The binder covers a patch of strands and loops on its target, a WapI family immunity protein from Paenibacillus. There a tryptophan and several tyrosines lie among acidic side chains, next to a loop bearing arginine, histidine and aspartate. The binder is a helical miniprotein of 78 residues. Every structure here is computed, and every verdict on binding is a prediction drawn from those models rather than a measurement.

Target sequence: MKTIQIIKSDEGLITLTLYSEMSNTEKKNFYETIDAAGIEIKSGNYSVSGVLWISIEDIRLFYIELIEAHKRCKGLAKLNNYEGTLELNIEYKTRGYIEVKGTFRERHDKDNELTFNIKSDQTYLNELVKELNKIFD

Starting binder sequence: GKAELKAKQKQFLKLFSKIMYESPEELQFEARKFIPKQMQEKGLNYAKAVIQAVRKFPAYRAAASPEMKQLMEEIEAA

Co-folded model of the target and the binder:
């Protein structure tokens, strides 16, 4: 079990909990590593604790965009799971600000959806970048 | 246009989600393996990869409503 903290601040929190291997020791065929993941989102007074299906490839594509955006302090990094139940965007704004925003729904055939927006600054992503470097570097 | 196609994909995925979650867990797992593999190997977006899954698995093919089948044709034609 591995927890990836996307962001944690006074403004909100987003974490992914992966229940099986995401080790760098077996990077072959990323789509064969399909896991149910736990997700926790807190944004203002709204929160969700749910499950989604996500692949290591989904996270790797996010990592590629995140590293480039973080280096430039400019741009966008998207974390979308392949089933499309989580849409998460990290946008680097002017003066080092960021917005982490998107939507989460438990199932496409259910009507409830959480829309979240967590405003912060780019330094709150340093730990995320460090954690993902350990996985994909 | 593009907004109309996106709405069709959303409706199709809603319908697929219902039949997938009603299916046995073993089939759900196989579909979850198959779909991302289609996306990777054939360069398909998710909706198009799901169309392949509906066609591959007899239980999903049998459960697909006329509305689903119509949407599959429209999504592939776009």
């Amino acid at each position: 079990m591995k927890t990836i903290q996307i962001i944690k601040s006074d403004e909100g929190l987003i974490t992914l909990t992966l229940y099986s291997e995401m080790s760098n020791t077996e990077k072959k065929n990323f789509y064969e590593t399909i896991d149910a993941a736990g997700i926790e989102i807190k944004s203002g007074n709204y929160s969700v604790s749910g499950v989604l299906w996500i692949s290591i490839e989904d996270i790797r594509l996010f990592y590629i965009e995140l590293i480039e955006a973080h280096k430039r302090c400019k741009g966008l990094a998207k974390l979308n799971n392949y089933e499309g139940t989580l849409e998460l965007n990290i946008e680097y704004k002017t003066r080092g600000y960021i917005e982490v925003k998107g939507t989460f729904r438990e199932r496409h055939d259910k009507d409830n959806e959480l829309t979240f927006n967590i405003k912060s600054d780019q330094t709150y992503l340093n730990e995320l970048v460090k954690e993902l470097n350990k996985i994909f570097d | 246009g593009k907004a109309e196609l996106k709405a069709k994909q959303k409706q199709f995925l809603k319908l697929f989600s219902k039949i997938m979650y009603e299916s046995p867990e073993e089939l759900q797992f196989e579909a979850r393996k198959f779909i991302p593999k289609q996306m990777q190997e054939k360069g398909l977006n998710y909706a198009k990869a799901v169309i392949q899954a509906v066609r591959k698995f007899p239980a999903y093919r049998a459960a697909a409503s006329p509305e689903m089948k119509q949407l599959m044709e429209e999504i592939e034609a776009a």

Target residues are always labelled as such, and all others belong to the binder. Each variant is compared with the parent sequence, meaning the best design so far.

Y21, in helix 1, rests against target R107. Is the Y21R variant expected to keep, gain or lose binding?

Result: It is likely to lose a great deal, and the parent sequence stays. The variant has no reliable placement on the target. Removing the ring and bringing a positive charge near target R107 may both hurt.

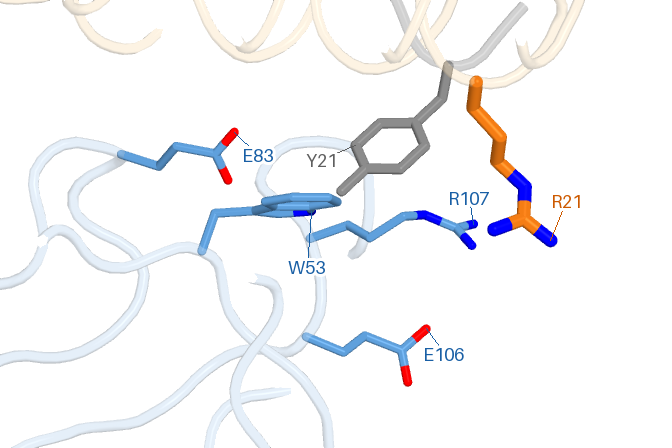
Y21R beside target W53, E83, E106 and R107, with the old side chain gray, the new one orange and target residues blue. The close-ups each come from a single predicted structure, whose polar contacts are dashed; the text counts only contacts that most of the models share.

K18, also in helix 1, touches target D109. Is K18I predicted to bind more tightly than the parent sequence?

Result: No; predicted binding is far weaker, and the mutation is dropped. No convincing complex emerges. The acidic target residue probably prefers a flexible, positive neighbour to a branched hydrocarbon.

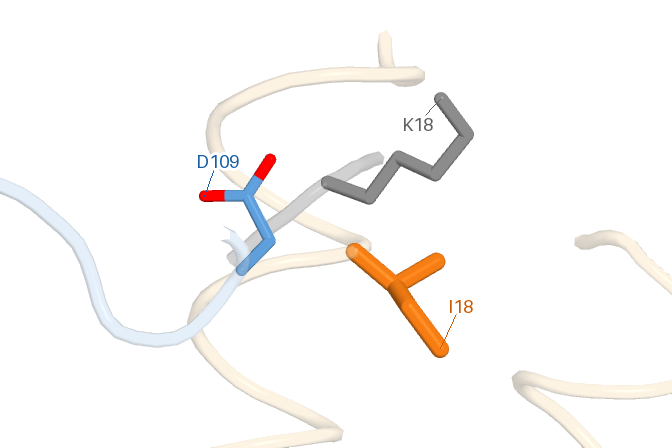
K18I near target D109, overlaid on the earlier pose.

K14 in helix 1 contacts target H108 and D109. R32 in helix 2 lies on target W53 and forms a salt bridge with target E83, while Y46 in helix 3 meets target Y82 and E83. Does a variant with K14R, R32F and Y46M retain, exceed or fall short of the parent's predicted binding?

Result: It falls far short and is set aside, its bound position uncertain. Losing the salt bridge could matter, but the three effects cannot be separated.

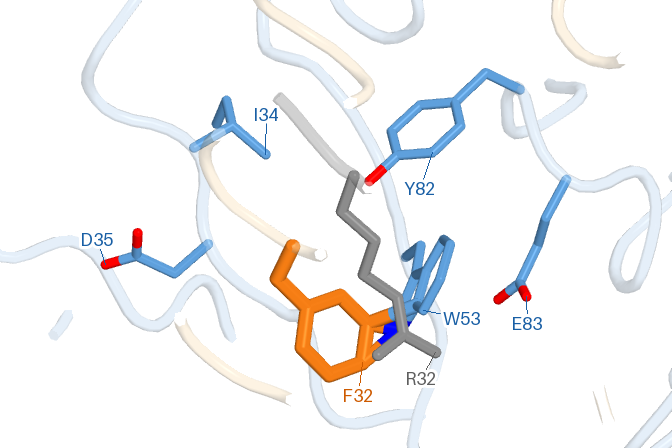
R32F among target W53, Y82 and E83.

The next variant combines L13F, K14R and Y46R. L13 in helix 1 touches target H108, K14 touches target H108 and D109, and Y46 touches target Y82 and E83. Should we expect binding to be kept, gained or lost?

Result: Binding is likely to weaken, so the parent stands. F13 still meets target H108. R14 hydrogen-bonds to that residue's backbone and forms a salt bridge with target D111, but sits near the positive target R105. R46 keeps both neighbours and bonds to the backbone of target Y82, while M39 loses contact with that tyrosine. Repulsion and lost packing may outweigh the new bonds.

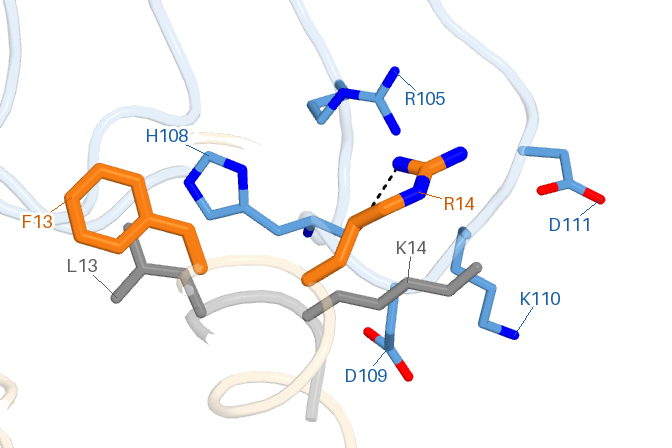
K14R and L13F beside target R105, H108, D109 and D111.

Q40, in helix 2, leans on target Y31. Does Q40A bind more tightly in the model?

Result: No, predicted binding is essentially unchanged, and the parent keeps Q40. Alanine still touches target Y31, suggesting that the rest of the glutamine adds little.

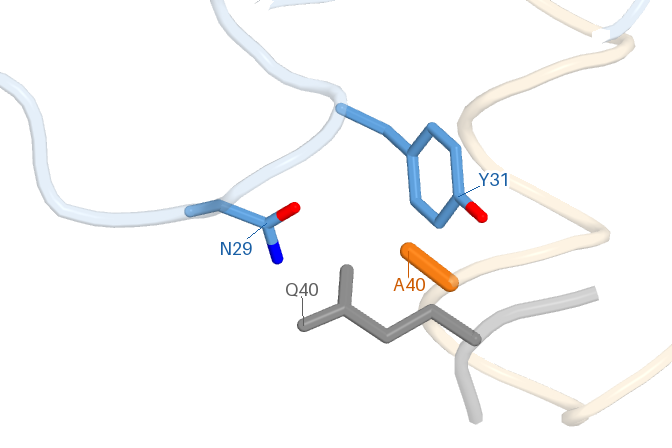
Q40A near target N29 and Y31.

Y21 contacts target R107, P36 in helix 2 contacts target Y31, I34 and Y82, and Y46 contacts target Y82 and E83. With Y21I, P36R and Y46F together, does modelled binding match, exceed or fall short of the parent's?

Result: It falls well short, and none of the three is kept. The model finds no dependable way to seat the binder. Two tyrosines and the proline change at once, so no single mutation can be blamed.

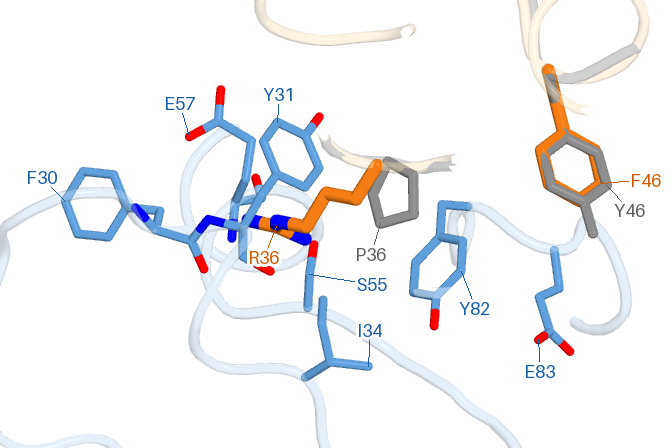
P36R and Y46F overlaid on the earlier pose, near target Y31, I34, Y82 and E83.

M20F and A62N alter residues in helices 1 and 4 that have no lasting target contact, while P36I replaces the proline lying against target Y31, I34 and Y82. Is this combination likely to keep, gain or lose binding?

Result: It is likely to keep it, and the parent is unchanged. I36 touches target I34 and Y82 but no longer target Y31, and F20 and N62 find no regular partner. Proline appears dispensable at position 36, at least in this combination.

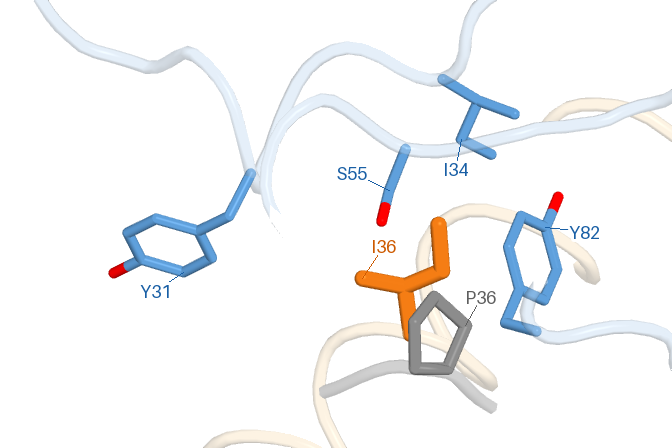
P36I among target Y31, I34, S55 and Y82.

Y21D puts a short acidic side chain in place of the ring that rests on target R107. Is tighter binding predicted?

Result: No; it is predicted to be much weaker, with no trustworthy bound arrangement, and Y21 stays. Since both positive and negative replacements fare badly, the tyrosine's size and ring probably matter more than charge pairing.

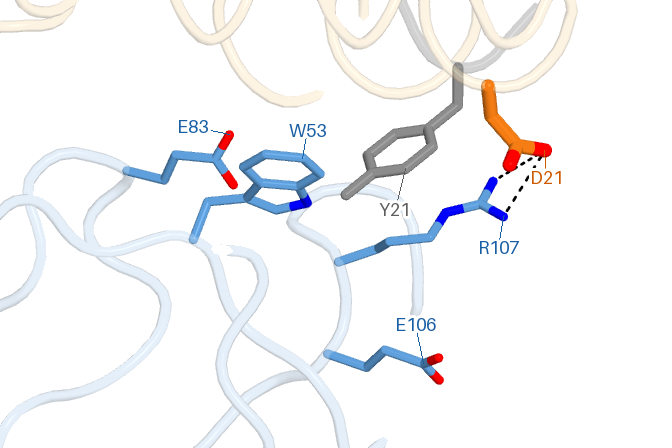
Y21D beside target W53, E83, E106 and R107.

K14L removes the charge from a side chain touching target H108 and D109. Does the variant retain, exceed or fall short of the parent's computed binding?

Result: It falls short and is discarded. Its contacts cannot be read with confidence, but leucine plausibly suits this polar loop less well than lysine does.

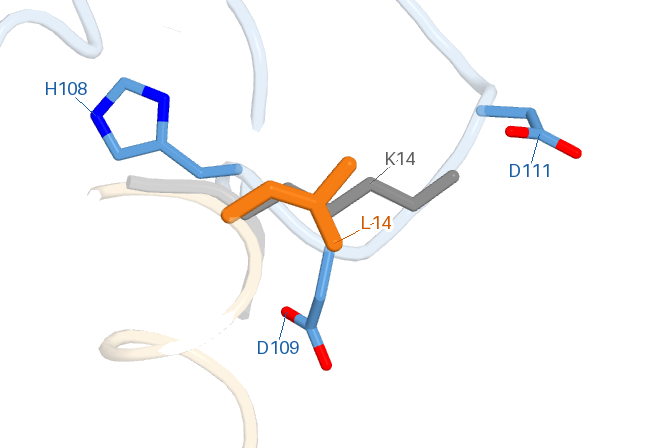
K14L near target H108, D109 and D111.

P36K brings a long, positive side chain to the spot where proline meets target Y31, I34 and Y82. Is binding expected to hold, rise or fall?

Result: It is likely to rise, and P36K enters the parent sequence. K36 keeps only the contact with target Y82, while Y21 gains a hydrogen bond to target W53. The local contacts do not explain the gain, though a small shift in how the binder sits might.

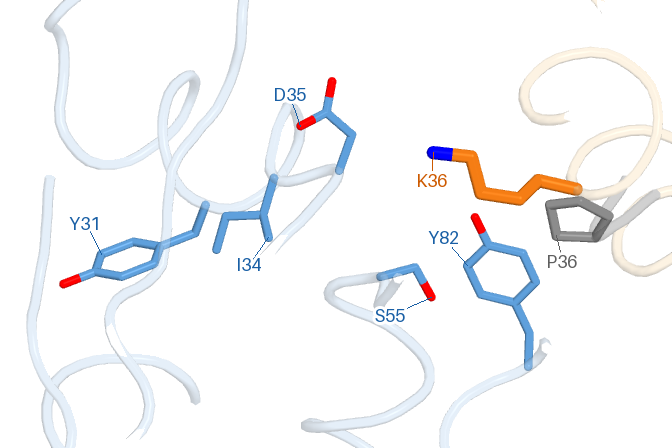
P36K among target Y31, I34, D35, S55 and Y82.

R32Q changes the arginine that lies on target W53 and pairs with target E83. It comes with N45T in a loop and Y60F in helix 4, neither at a site of regular contact. Is this variant predicted to bind more tightly than the parent sequence?

Result: Yes, it binds more tightly in the model, and all three mutations carry forward. Q32 stays on target W53 and trades the salt bridge for a hydrogen bond to target Y82, while T45 and F60 remain off the interface. M20 and Y21 now press against target W53, and S17 bonds to the backbone of target H108, which L13 no longer touches. Closer packing around the tryptophan may be the benefit, though this variant alone cannot assign the credit.

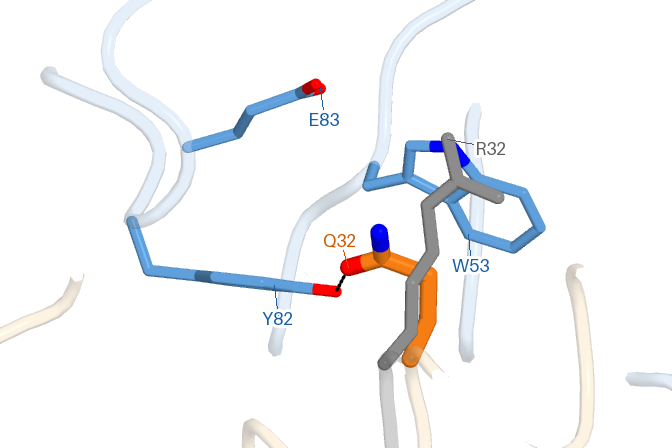
R32Q beside target W53, Y82 and E83.

Y46W enlarges the ring that sits against target Y82 and E83. Does predicted binding equal, exceed or fall short of the parent's?

Result: It falls far short, so Y46 remains. The binder has no clear position on the target, perhaps because tryptophan does not fit the space that tyrosine fills.

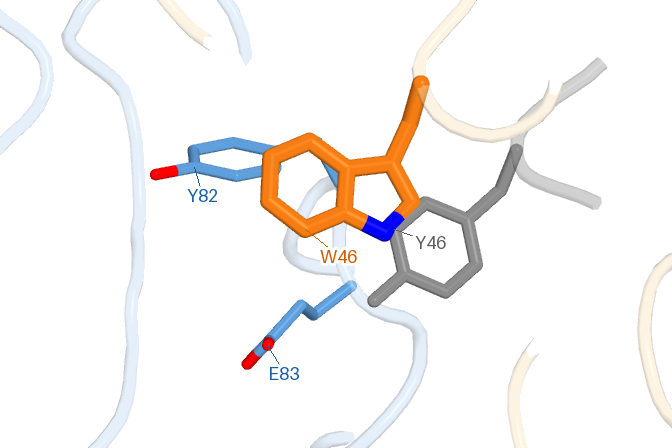
Y46W next to target Y82 and E83.

F29, in helix 2, nestles against target E21, D35 and W53. Would F29D be expected to keep, gain or lose binding?

Result: A large loss is likely, and the mutation is rejected. No reliable complex is found. Aspartate removes a ring from beside the tryptophan and brings a negative charge toward two acids, and both changes are probably costly.

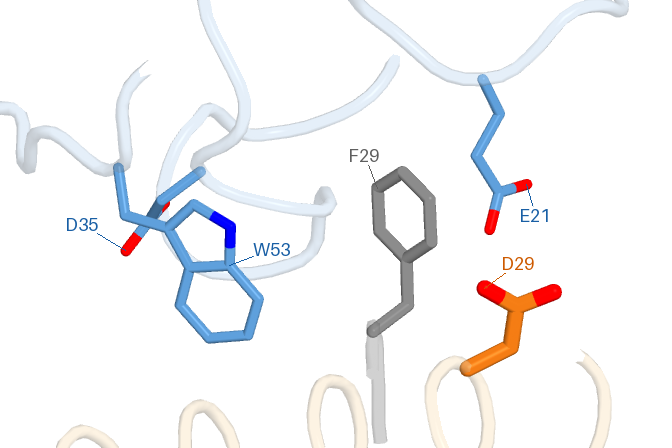
F29D among target E21, D35 and W53.

Q32 lies on target W53 and hydrogen-bonds to target Y82. Does Q32R, which restores the original arginine, give tighter modelled binding?

Result: No; modelled binding is weaker, and Q32 stays. The salt bridge to target E83 returns, as does the contact of L13 with target H108. However, M20 and Y21 stop packing against target W53, and S17 loses its bond to the backbone of target H108. With T45 and F60 held constant, this shows that glutamine itself helps, possibly by letting helix 1 settle closer.

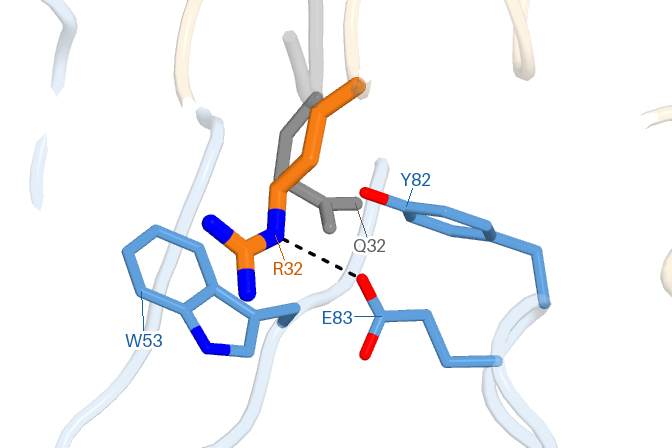
Q32R beside target W53, Y82 and E83.

Y46L swaps the ring against target Y82 and E83 for a smaller, branched side chain. Does it retain, exceed or fall short of the parent's predicted binding?

Result: It falls short by a wide margin and is not adopted; how it would dock is unclear. As tryptophan also does poorly, the site seems to need tyrosine's shape or hydroxyl rather than hydrophobic bulk alone.

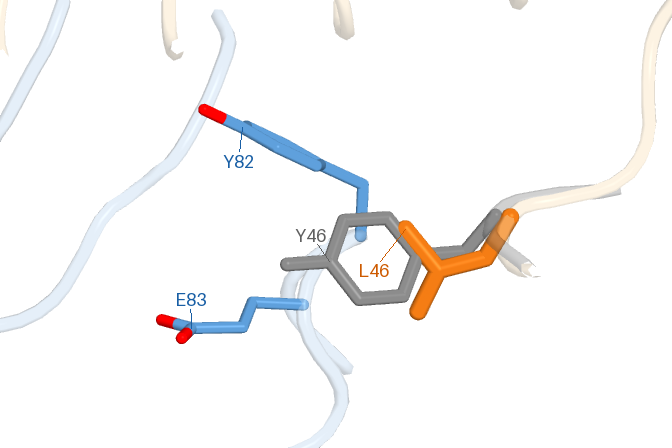
Y46L next to target Y82 and E83, overlaid on the earlier pose.

E4K, K33R and Q52E fall in helices 1, 2 and 3, at positions with no consistent target contact. Is the combined variant likely to keep, gain or lose binding?

Result: It is likely to gain, and it becomes the parent sequence. R33 forms a salt bridge with target D35, and K36 adds hydrogen bonds to the backbone of target D35 and I54. K4 and E52 make no lasting contact. Arginine's reach toward the acid is a plausible cause, but it is not tested alone.

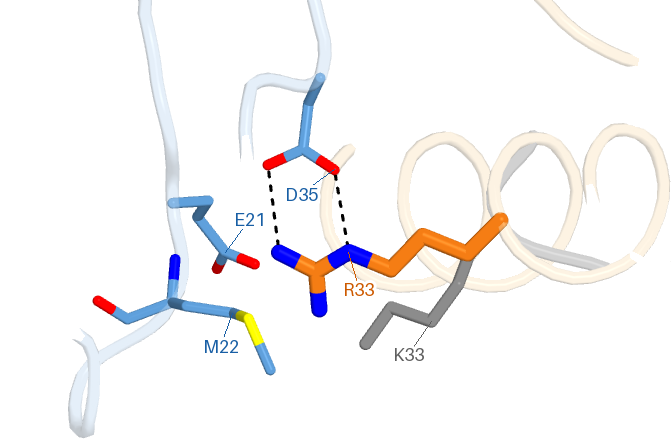
K33R near target E21, M22 and D35.

F29 now touches target Y19, E21, D35 and W53, R33 pairs with target D35, and Y46 meets target Y82 and E83. Are F29M, R33W and Y46M together predicted to tighten binding?

Result: No; much weaker binding is predicted, without a credible bound structure, and the parent stands. The variant gives up two native rings and a salt bridge, any of which could account for the drop.

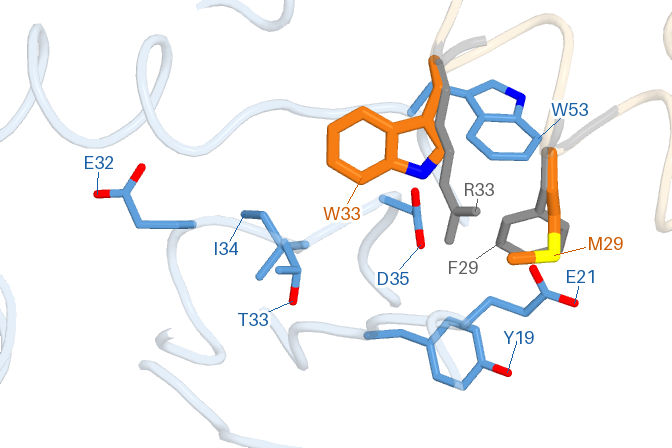
F29M and R33W overlaid on the earlier pose, near target Y19, E21, D35 and W53.

Y21 hydrogen-bonds to target W53 and E83 and rests on target R107. Q28 in helix 2 touches target W53, and Y46 touches target Y82 and E83. Does a variant with Y21Q, Q28R and Y46F retain, exceed or fall short of the parent's computed binding?

Result: It falls far short and is left behind, with its placement unresolved. Losing Y21 fits the earlier results at that position, although the other two mutations may contribute.

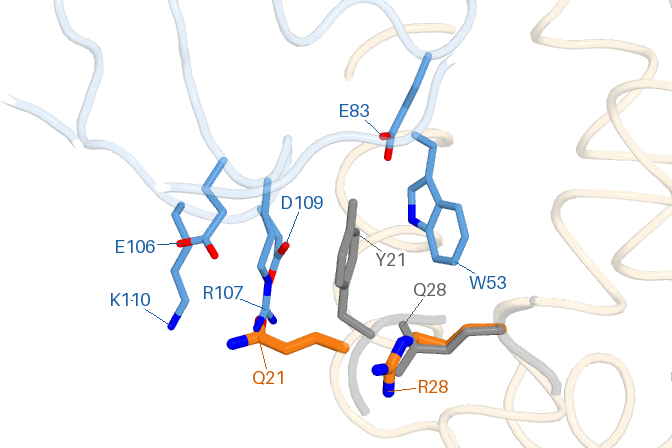
Y21Q and Q28R near target W53, E83, E106 and R107.

The best design overall carries E4K, R32Q, K33R, P36K, N45T, Q52E and Y60F. Its interface is modelled with confidence, and it is predicted to bind far better than the starting design.

Final binder sequence: GKAKLKAKQKQFLKLFSKIMYESPEELQFEAQRFIKKQMQEKGLTYAKAVIEAVRKFPAFRAAASPEMKQLMEEIEAA

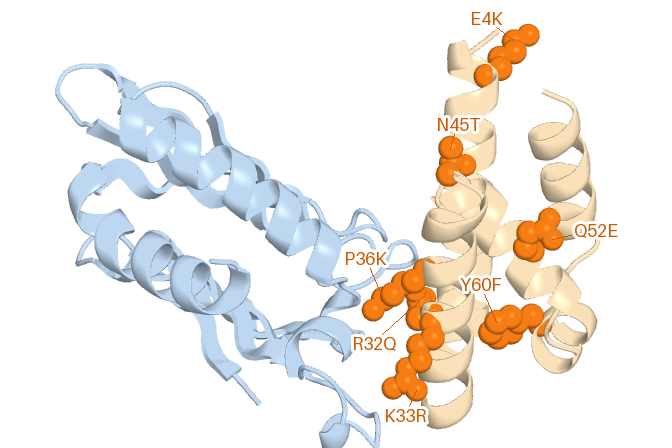
The whole final complex, with the target pale blue, the binder pale orange and side chains that differ from the start as orange spheres.

The predictions favor a binder that surrounds target W53 and Y82 and keeps three aromatic residues. Y21 lies on target R107 and bonds to target W53 and E83, F29 covers the strand surface around target W53, and Y46 sits against target Y82 and E83. M20 and Q28 add packing on the target's tryptophan, as I35 and M39 do on target Y82. At position 32, neutral glutamine is preferred to arginine, even at the price of a salt bridge.

Around this core, the models favor long, positive side chains: K14 and K18 beside target D109, K36 reaching the backbone of target I34, D35 and I54, and probably R33 paired with target D35. The small, polar S17 supplies hydrogen bonds to target H108 and D109. The predictions argue against charged residues at position 21, an acid at 29, tryptophan or leucine at 46, and branched hydrophobic replacements for the lysines at 14 and 18.